Designing a nanobody against a Halovivax SWIM-type domain

Target, a SWIM-type domain-containing protein from Halovivax (possibly one domain of it): MSATSPDNLGSCGDELAVRAATEAMIVVSKAPGMFDVYSGETAIYTVDLRQGACECPDAMYRGRECKHQIRVKQALGEESIPDGVRIDPTLARRHE

Starting nanobody (VHH): QVQLVETGGGLVQAGGSLRLSCAASGNISSFGLTGWFRQAPGKQRELVAAITSGGDTFYADSVKGRFTISRDNTKGSVYLQMNSLKPEDTAVYYCAADDYSIGGGALSYWGRGTQVTVSS

Folding the sequences together gives this model.
Amino acid sequence: MSATSPDNLGSCGDELAVRAATEAMIVVSKAPGMFDVYSGETAIYTVDLRQGACECPDAMYRGRECKHQIRVKQALGEESIPDGVRIDPTLARRHE
Amino acid sequence: QVQLVETGGGLVQAGGSLRLSCAASGNISSFGLTGWFRQAPGKQRELVAAITSGGDTFYADSVKGRFTISRDNTKGSVYLQMNSLKPEDTAVYYCAADDYSIGGGALSYWGRGTQVTVSS
């Protein structure tokens, strides 16, 4: 089964939700409402859920939700995890 | 609440090995995600390795092939076997674990750390 959904290209949220759930990321609590996201040895971005902010270029320049913010929400159970794709193992544990 | 305790640190010559242990004390349920981090003086904290309750693992590129993370389900302990140690591995090593009650994918509990020193 393909994880690609070209009919959803007009919805950035659906594509980003799939990337957020499938890419290797480790989420670490930093402070109330704030998280560091690791995709390697060092944190790549700090996410502030209460301000709706992330340090990544998409969030900084375009003012829109990025995959790092979505991943944090998925880890906390605040955002649904997409069906039909292979979920990063460090994310998928609440339902299985 | 949850207390994590790291053991197994120490001084070792380059090329040597150490085995770190992370155990929870108090009333512990199984963790869904456990990780090892390290921090050397003047440097940022780095992710070293992580393991899920299902046994899936992640390693930082700098330690792949040298370090092995493992889990003893009977004891509820997580280990980091560190082989072929280099002076660059010198750091305080911390274990961290998730809180399963909040989704299980965010590391939020920390140990106090154990020093690893690798001499040349």

The site on the target includes strand residues M25 to S29, F35, Y38 and I44, helical A75 and L76, and loop residues A24, E41 and D88 to A92. At the start, the nanobody's CDR3 lies against target V27 to S29 and R93, CDR1 and CDR2 reach P89, T90 and G40, and the framework meets V28, Y38 and E41. Numbering is sequential along each chain and follows no antibody scheme.

All structures and binding effects here are computed, and only experiments could confirm them. Mutations are always in the nanobody. Each mutant is made from and compared with the template, the best design so far.

1. What happens when F58→V in CDR2 is combined with L107→D in CDR3? Prediction: binding is greatly reduced. In the template, F58 rests on target G40, while L107 packs against V28 and forms backbone hydrogen bonds with V27 and S29. The mutant has no reliable pose. Burying a charge beside V28 could be costly, but the two effects cannot be separated.

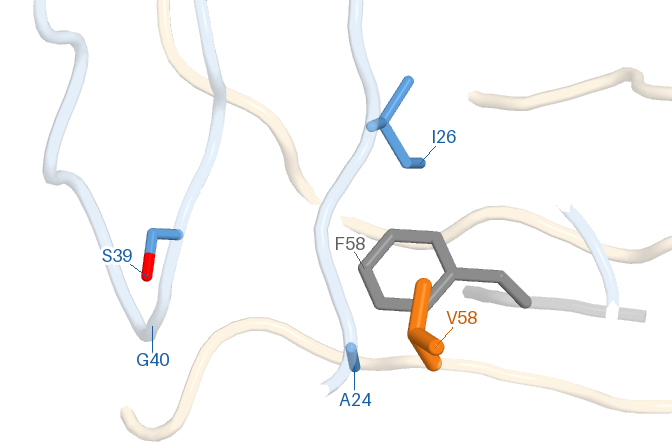
F58→V near target A24, I26, S39 and G40, with the old side chain gray, the new one orange and target residues blue. In every panel, a dashed line is a polar contact in that particular model; the text goes by what most predictions agree on, which may be fewer bonds.

2. How do I102→F and G103→Y, both in CDR3, affect binding? Prediction: the modelled interaction gets weaker. Position 102 trades faint contact with target A75 and L76 for equally faint contact with R94. Y103 settles against L76, where glycine only grazed the target, but framework E46 and L47 lose contact with target E41. The rings may be too bulky for this loop.

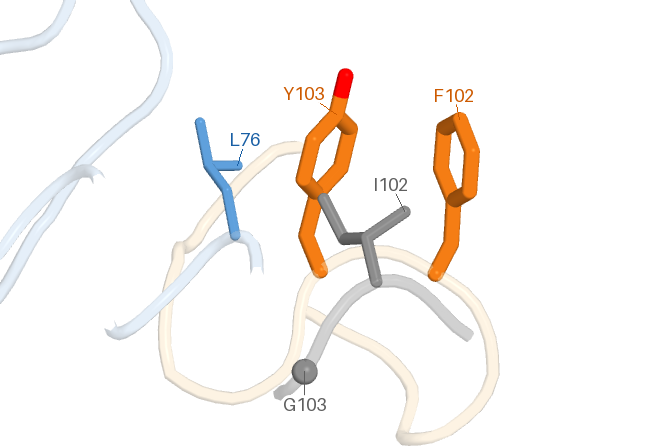
G103→Y and I102→F beside target L76, with the old binder laid onto the new pose.

3. What does L33→E in CDR1 do on its own? Prediction: affinity falls sharply. Leucine packs against target T90, whereas the glutamate mutant cannot be placed with confidence. This spot probably needs a nonpolar side chain, since a carboxylate would have to shed water to occupy it.

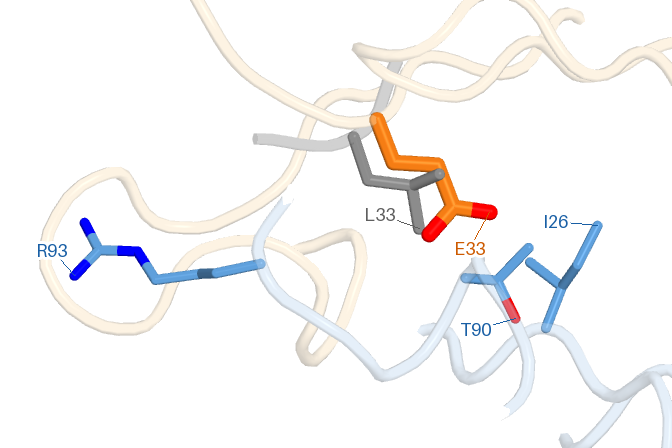
L33→E with target I26, T90 and R93.

4. What follows from A50→R in CDR2? Prediction: the mutant binds worse. Alanine only brushes target I26, while arginine packs against both I26 and T90. The backbone hydrogen bond from nanobody L47 to target E41 disappears. Despite the added contact, the space may suit only a small residue.

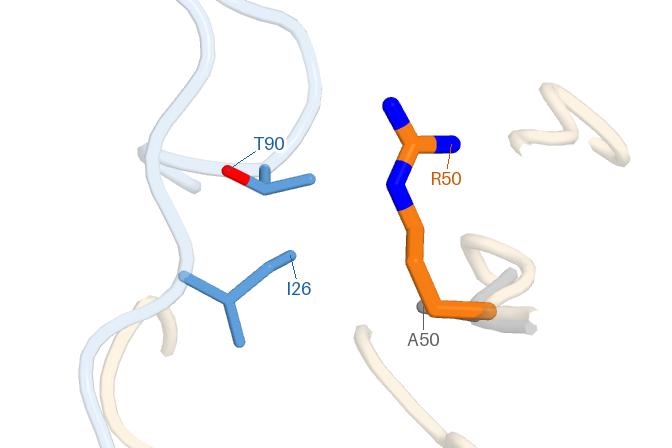
A50→R with target I26 and T90.

5. Suppose L33→E is paired with G103→D in CDR3: what then? Prediction: binding is again greatly reduced. The template's L33 sits on target T90, and its G103 lies loosely near A75, R93 and R94. Aspartate might seem a match for those arginines, but no dependable pose emerges. L33→E alone behaves similarly, so this says little about D103.

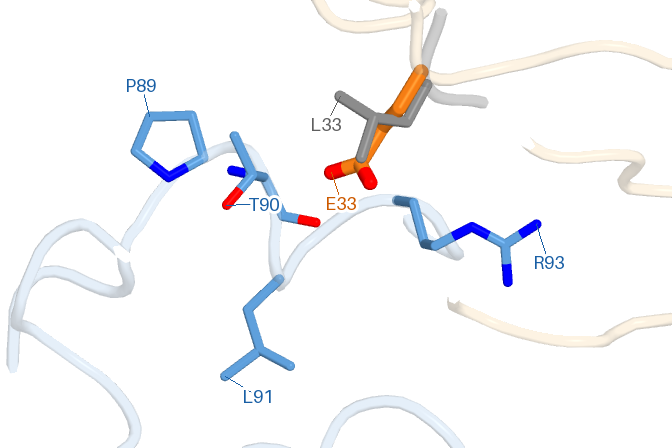
L33→E with target P89, T90, L91 and R93.

6. How does a mutant with A50→F and F58→Q in CDR2 and G105→S in CDR3 fare? Prediction: affinity falls. F50 packs against target I26 and T90, and S105 firms up a weak contact with A75, but Q58 loses the contact with G40. In the framework, F37 leaves target V28, Q44 meets I44, and D61 forms a hydrogen bond to E41 while bringing like charges together. Crowding at position 50 would fit mutant 4, though it is not isolated here.

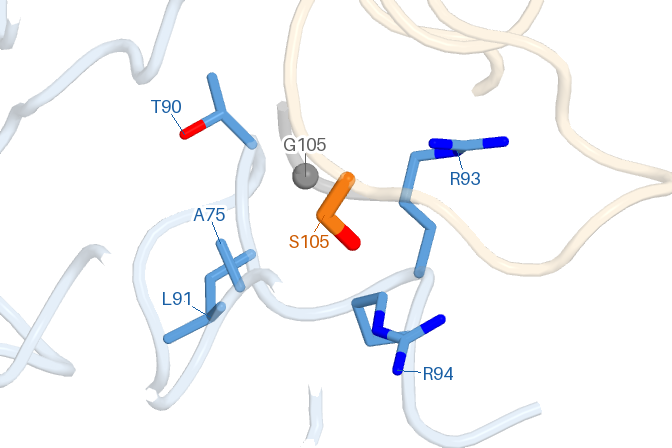
G105→S with target A75, T90, L91, R93 and R94.

7. What is the effect of L33→M in CDR1? Prediction: the modelled interaction weakens. Methionine still packs against target T90, but nanobody E46 and L47 lose their contacts with target E41, and D61 moves near that like charge. Being nonpolar is apparently insufficient, and leucine's branched shape may fit better.

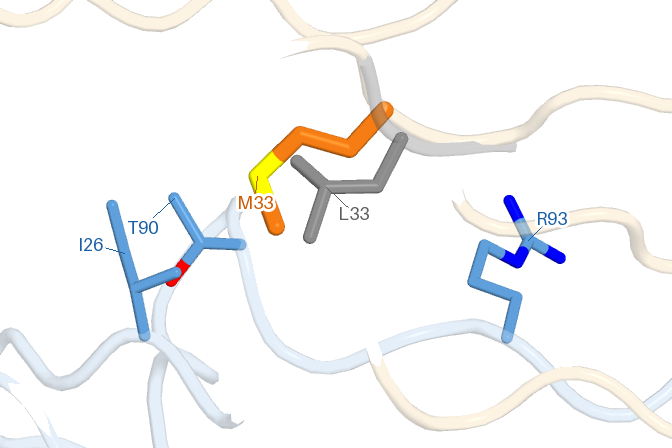
L33→M with target I26, T90 and R93.

8. What comes of F58→D in CDR2 with I102→A and G105→F in CDR3? Prediction: binding is reduced. D58 leaves target G40 and only skims A24, and A102 loses isoleucine's faint contacts. F105 packs against A75, R93 and R94 and forms a backbone hydrogen bond with A75, while the framework loosens at E41. The gains at 105 apparently do not cover the combined costs.

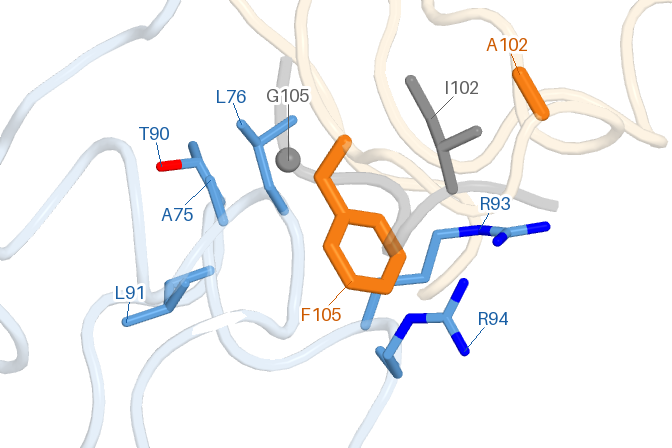
G105→F and I102→A with target A75, L76, T90, L91, R93 and R94.

9. How does F58→R in CDR2 perform alone? Prediction: binding is improved, and this mutant becomes the template. Arginine packs against target A24 instead of G40. Nanobody E46 moves away from the like-charged target E41, although D61 approaches it. The backbone bond from L47 to E41 is lost here too, so that loss is a poor explanation for earlier declines. A long, positive side chain may suit a site with acidic residues, but the contacts do not establish the cause.

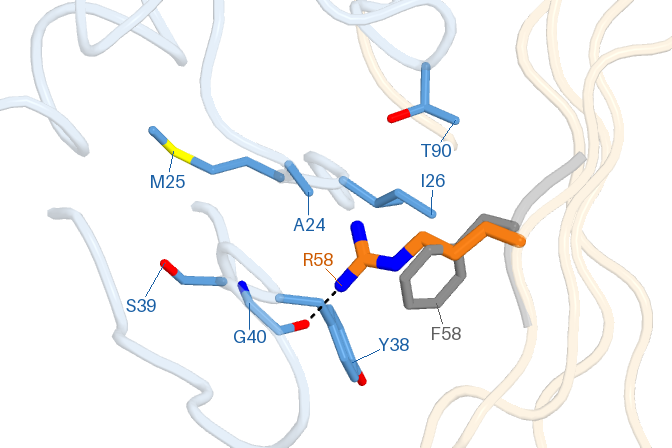
F58→R with target A24, M25, I26, Y38, S39, G40 and T90.

10. What happens with L33→R in CDR1, Y59→T in CDR2 and D98→E in CDR3? Prediction: the mutant binds far worse. R33 keeps leucine's packing on target T90 and adds hydrogen bonds to the T90 and L91 backbone, but loses A92. Position 59 still only grazes E41, and position 98 loses its light touch on A92. A charge at 33 is a plausible cause, though the other mutations may contribute.

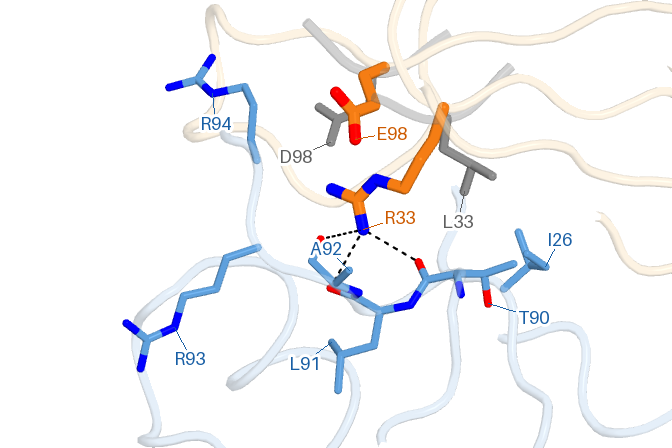
L33→R and D98→E with target I26 and T90 to R94.

11. What does Y100→P do in CDR3? Prediction: binding is essentially unchanged, and the template is kept. Tyrosine rests on target H95 in the current template, while proline has no lasting contact. That packing seems to contribute little.

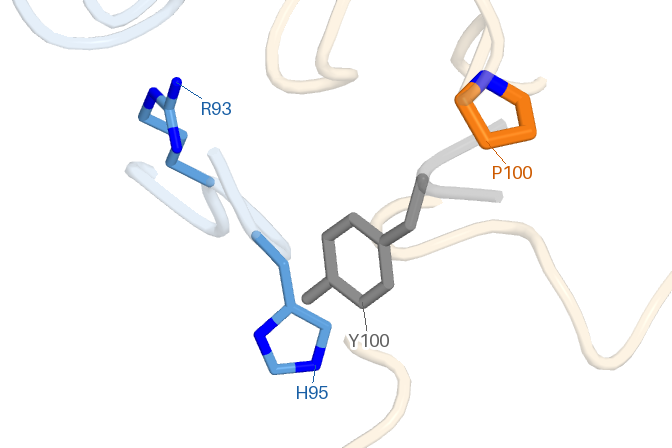
Y100→P with target R93 and H95.

12. How do G103→F and G105→P act together in CDR3? Prediction: affinity falls. F103 packs against target L76 but gives up glycine's backbone hydrogen bond to R94. P105 turns loose contacts into packing on A75 and L91, and nanobody G104 gains a backbone bond with A75. The new contacts do not explain the decline, which may reflect a loop that needs glycine's flexibility.

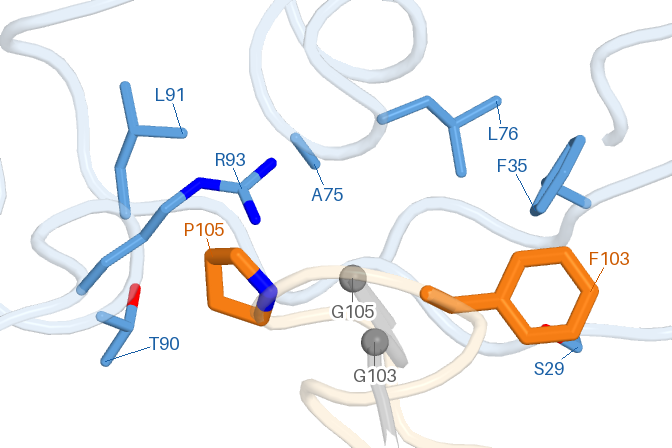
G105→P and G103→F with target S29, F35, A75, L76, T90, L91 and R93, the old binder laid onto the new pose.

13. What results from G54→Y in CDR2 and A106→V in CDR3? Prediction: the modelled interaction gets stronger, and both mutations enter the template. Y54 only brushes target R94 and E96, where glycine had no stable contact. V106 keeps alanine's packing on V27 and F35 and adds S29 and A75. Filling this largely nonpolar patch is the likelier explanation, although neither mutation is tested alone.

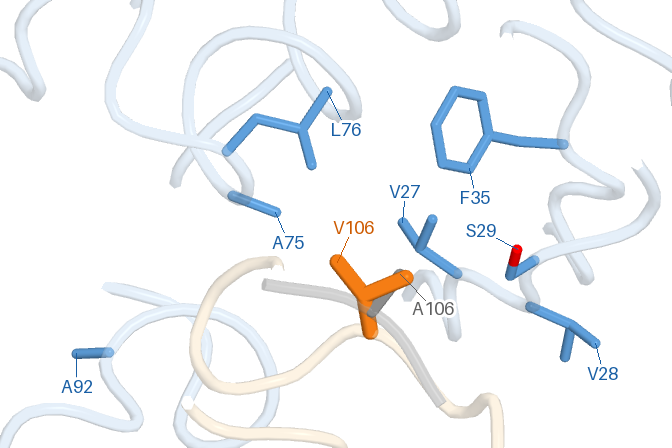
A106→V with target V27, V28, S29, F35, A75, L76 and A92.

14. What about L33→Q in CDR1 with G103→M in CDR3? Prediction: binding is reduced. Q33 still packs on target T90 and adds a hydrogen bond to its backbone. Position 103 exchanges a faint contact with A75 for a backbone bond to R94. Nanobody D98 gains a salt bridge to R94, Y100 packs against it, and L47 reaches I26. These gains leave the decline unexplained, but it matches earlier mutants at both positions.

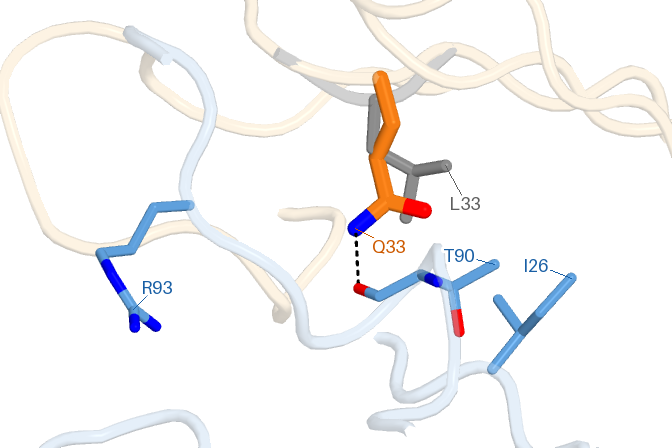
L33→Q with target I26, T90 and R93.

15. How does the template respond to D56→Y in CDR2 and V106→R in CDR3? Prediction: the mutant binds worse. Y56 extends its packing from target P89 to T90, while nanobody T52 loses P89. R106 retains V27 and reaches L76 but abandons S29, F35 and A75. A long, charged residue probably fits this patch less well than valine, though Y56 may share responsibility.

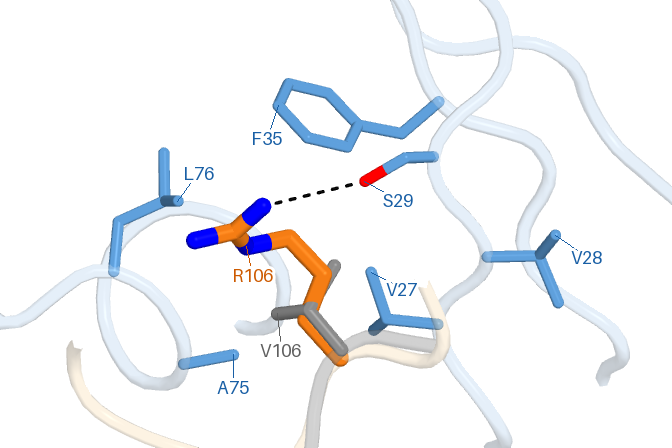
V106→R with target V27, V28, S29, F35, A75 and L76.

16. What is the consequence of L107→S in CDR3? Prediction: affinity drops steeply. Serine preserves the backbone hydrogen bonds with target V27 and S29 and still touches V28, but loses leucine's packing on I26. Nanobody L47 and R58 pick up I26 without making up the difference. Backbone pairing seems to need the support of a large nonpolar side chain, which also fits mutant 1.

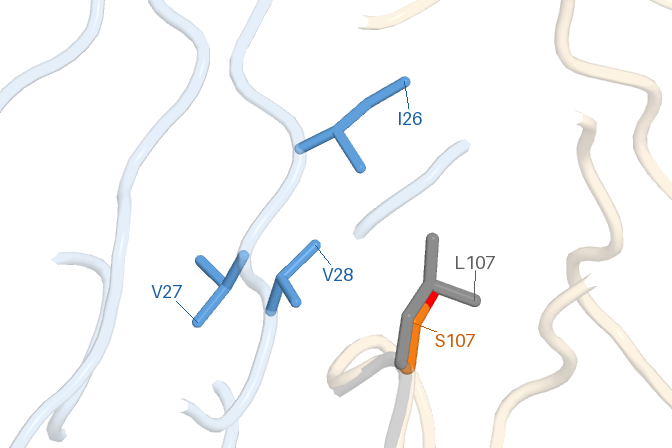
L107→S with target I26, V27 and V28.

17. Does S53→D in CDR2 make a difference? Prediction: binding stays about the same, so the template stands. Serine has no persistent contact, and aspartate only grazes target H95. The position appears too peripheral for the charge to matter.

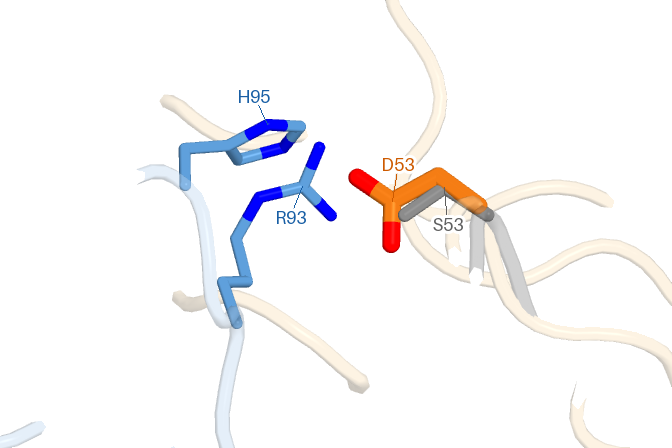
S53→D with target R93 and H95.

18. What happens when F31→H and G32→Y in CDR1 accompany G104→P in CDR3? Prediction: affinity rises, and all three mutations are kept. Position 31 has no stable contact before or after. Y32, unlike glycine, packs against target T90 and A92 and forms a hydrogen bond to the P89 backbone. P104 replaces faint contacts with packing on A92. Elsewhere, nanobody L47 gains target I26, while F37 loses V28 and V106 loses S29. Fuller coverage of the P89 to A92 loop is a plausible reason, but no single mutation can be credited.

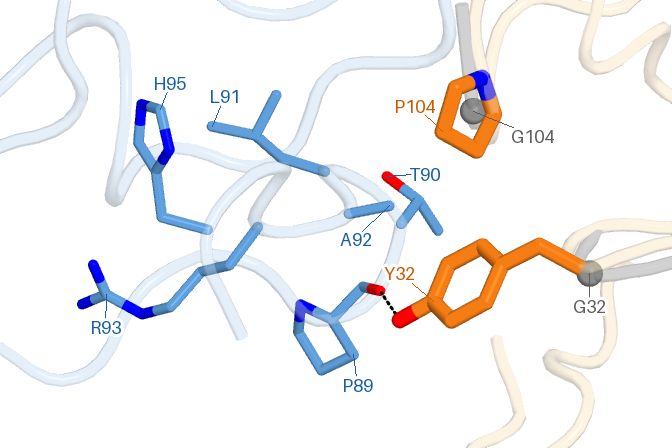
G32→Y and G104→P with target P89 to R93 and H95.

Mutant 18 is the best design overall and is predicted to bind far better than the start. It carries F31→H, G32→Y, G54→Y, F58→R, G104→P and A106→V. Its interface is modelled with confidence and includes a salt bridge from nanobody R58 to target D88.

Final nanobody: QVQLVETGGGLVQAGGSLRLSCAASGNISSHYLTGWFRQAPGKQRELVAAITSYGDTRYADSVKGRFTISRDNTKGSVYLQMNSLKPEDTAVYYCAADDYSIGPGVLSYWGRGTQVTVSS

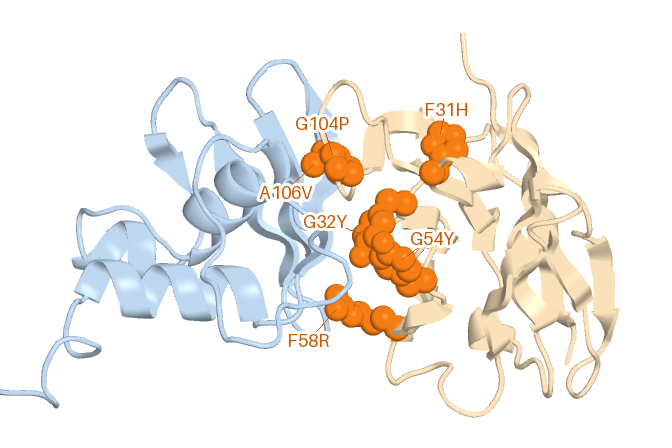
The final complex, with the target pale blue, the binder pale orange and side chains that differ from the start as orange spheres.

For this target, the predictions favor nonpolar cover for the I26 to S29 strand. Nanobody L107 pairs with its backbone and packs on I26 and V28, supported by framework L47 and W110, while a compact valine at 106 meets V27, F35 and A75. At the target's D88 to A92 loop, they favor leucine at 33 against T90 and a long, positive arginine at 58 near A24 and D88. Tyrosine at 32 and proline at 104 also appear suitable, though tested only in combination.

The predictions argue against replacing L33, making 107 small or polar, and enlarging A50. Arginine at 106 and replacements of G103 or G105 also look unfavorable, on evidence from combined mutations only. Positions 53 and 100 tolerate the changes tried. Extra contacts alone are a poor guide, since several mutants gain them and are still predicted to bind worse.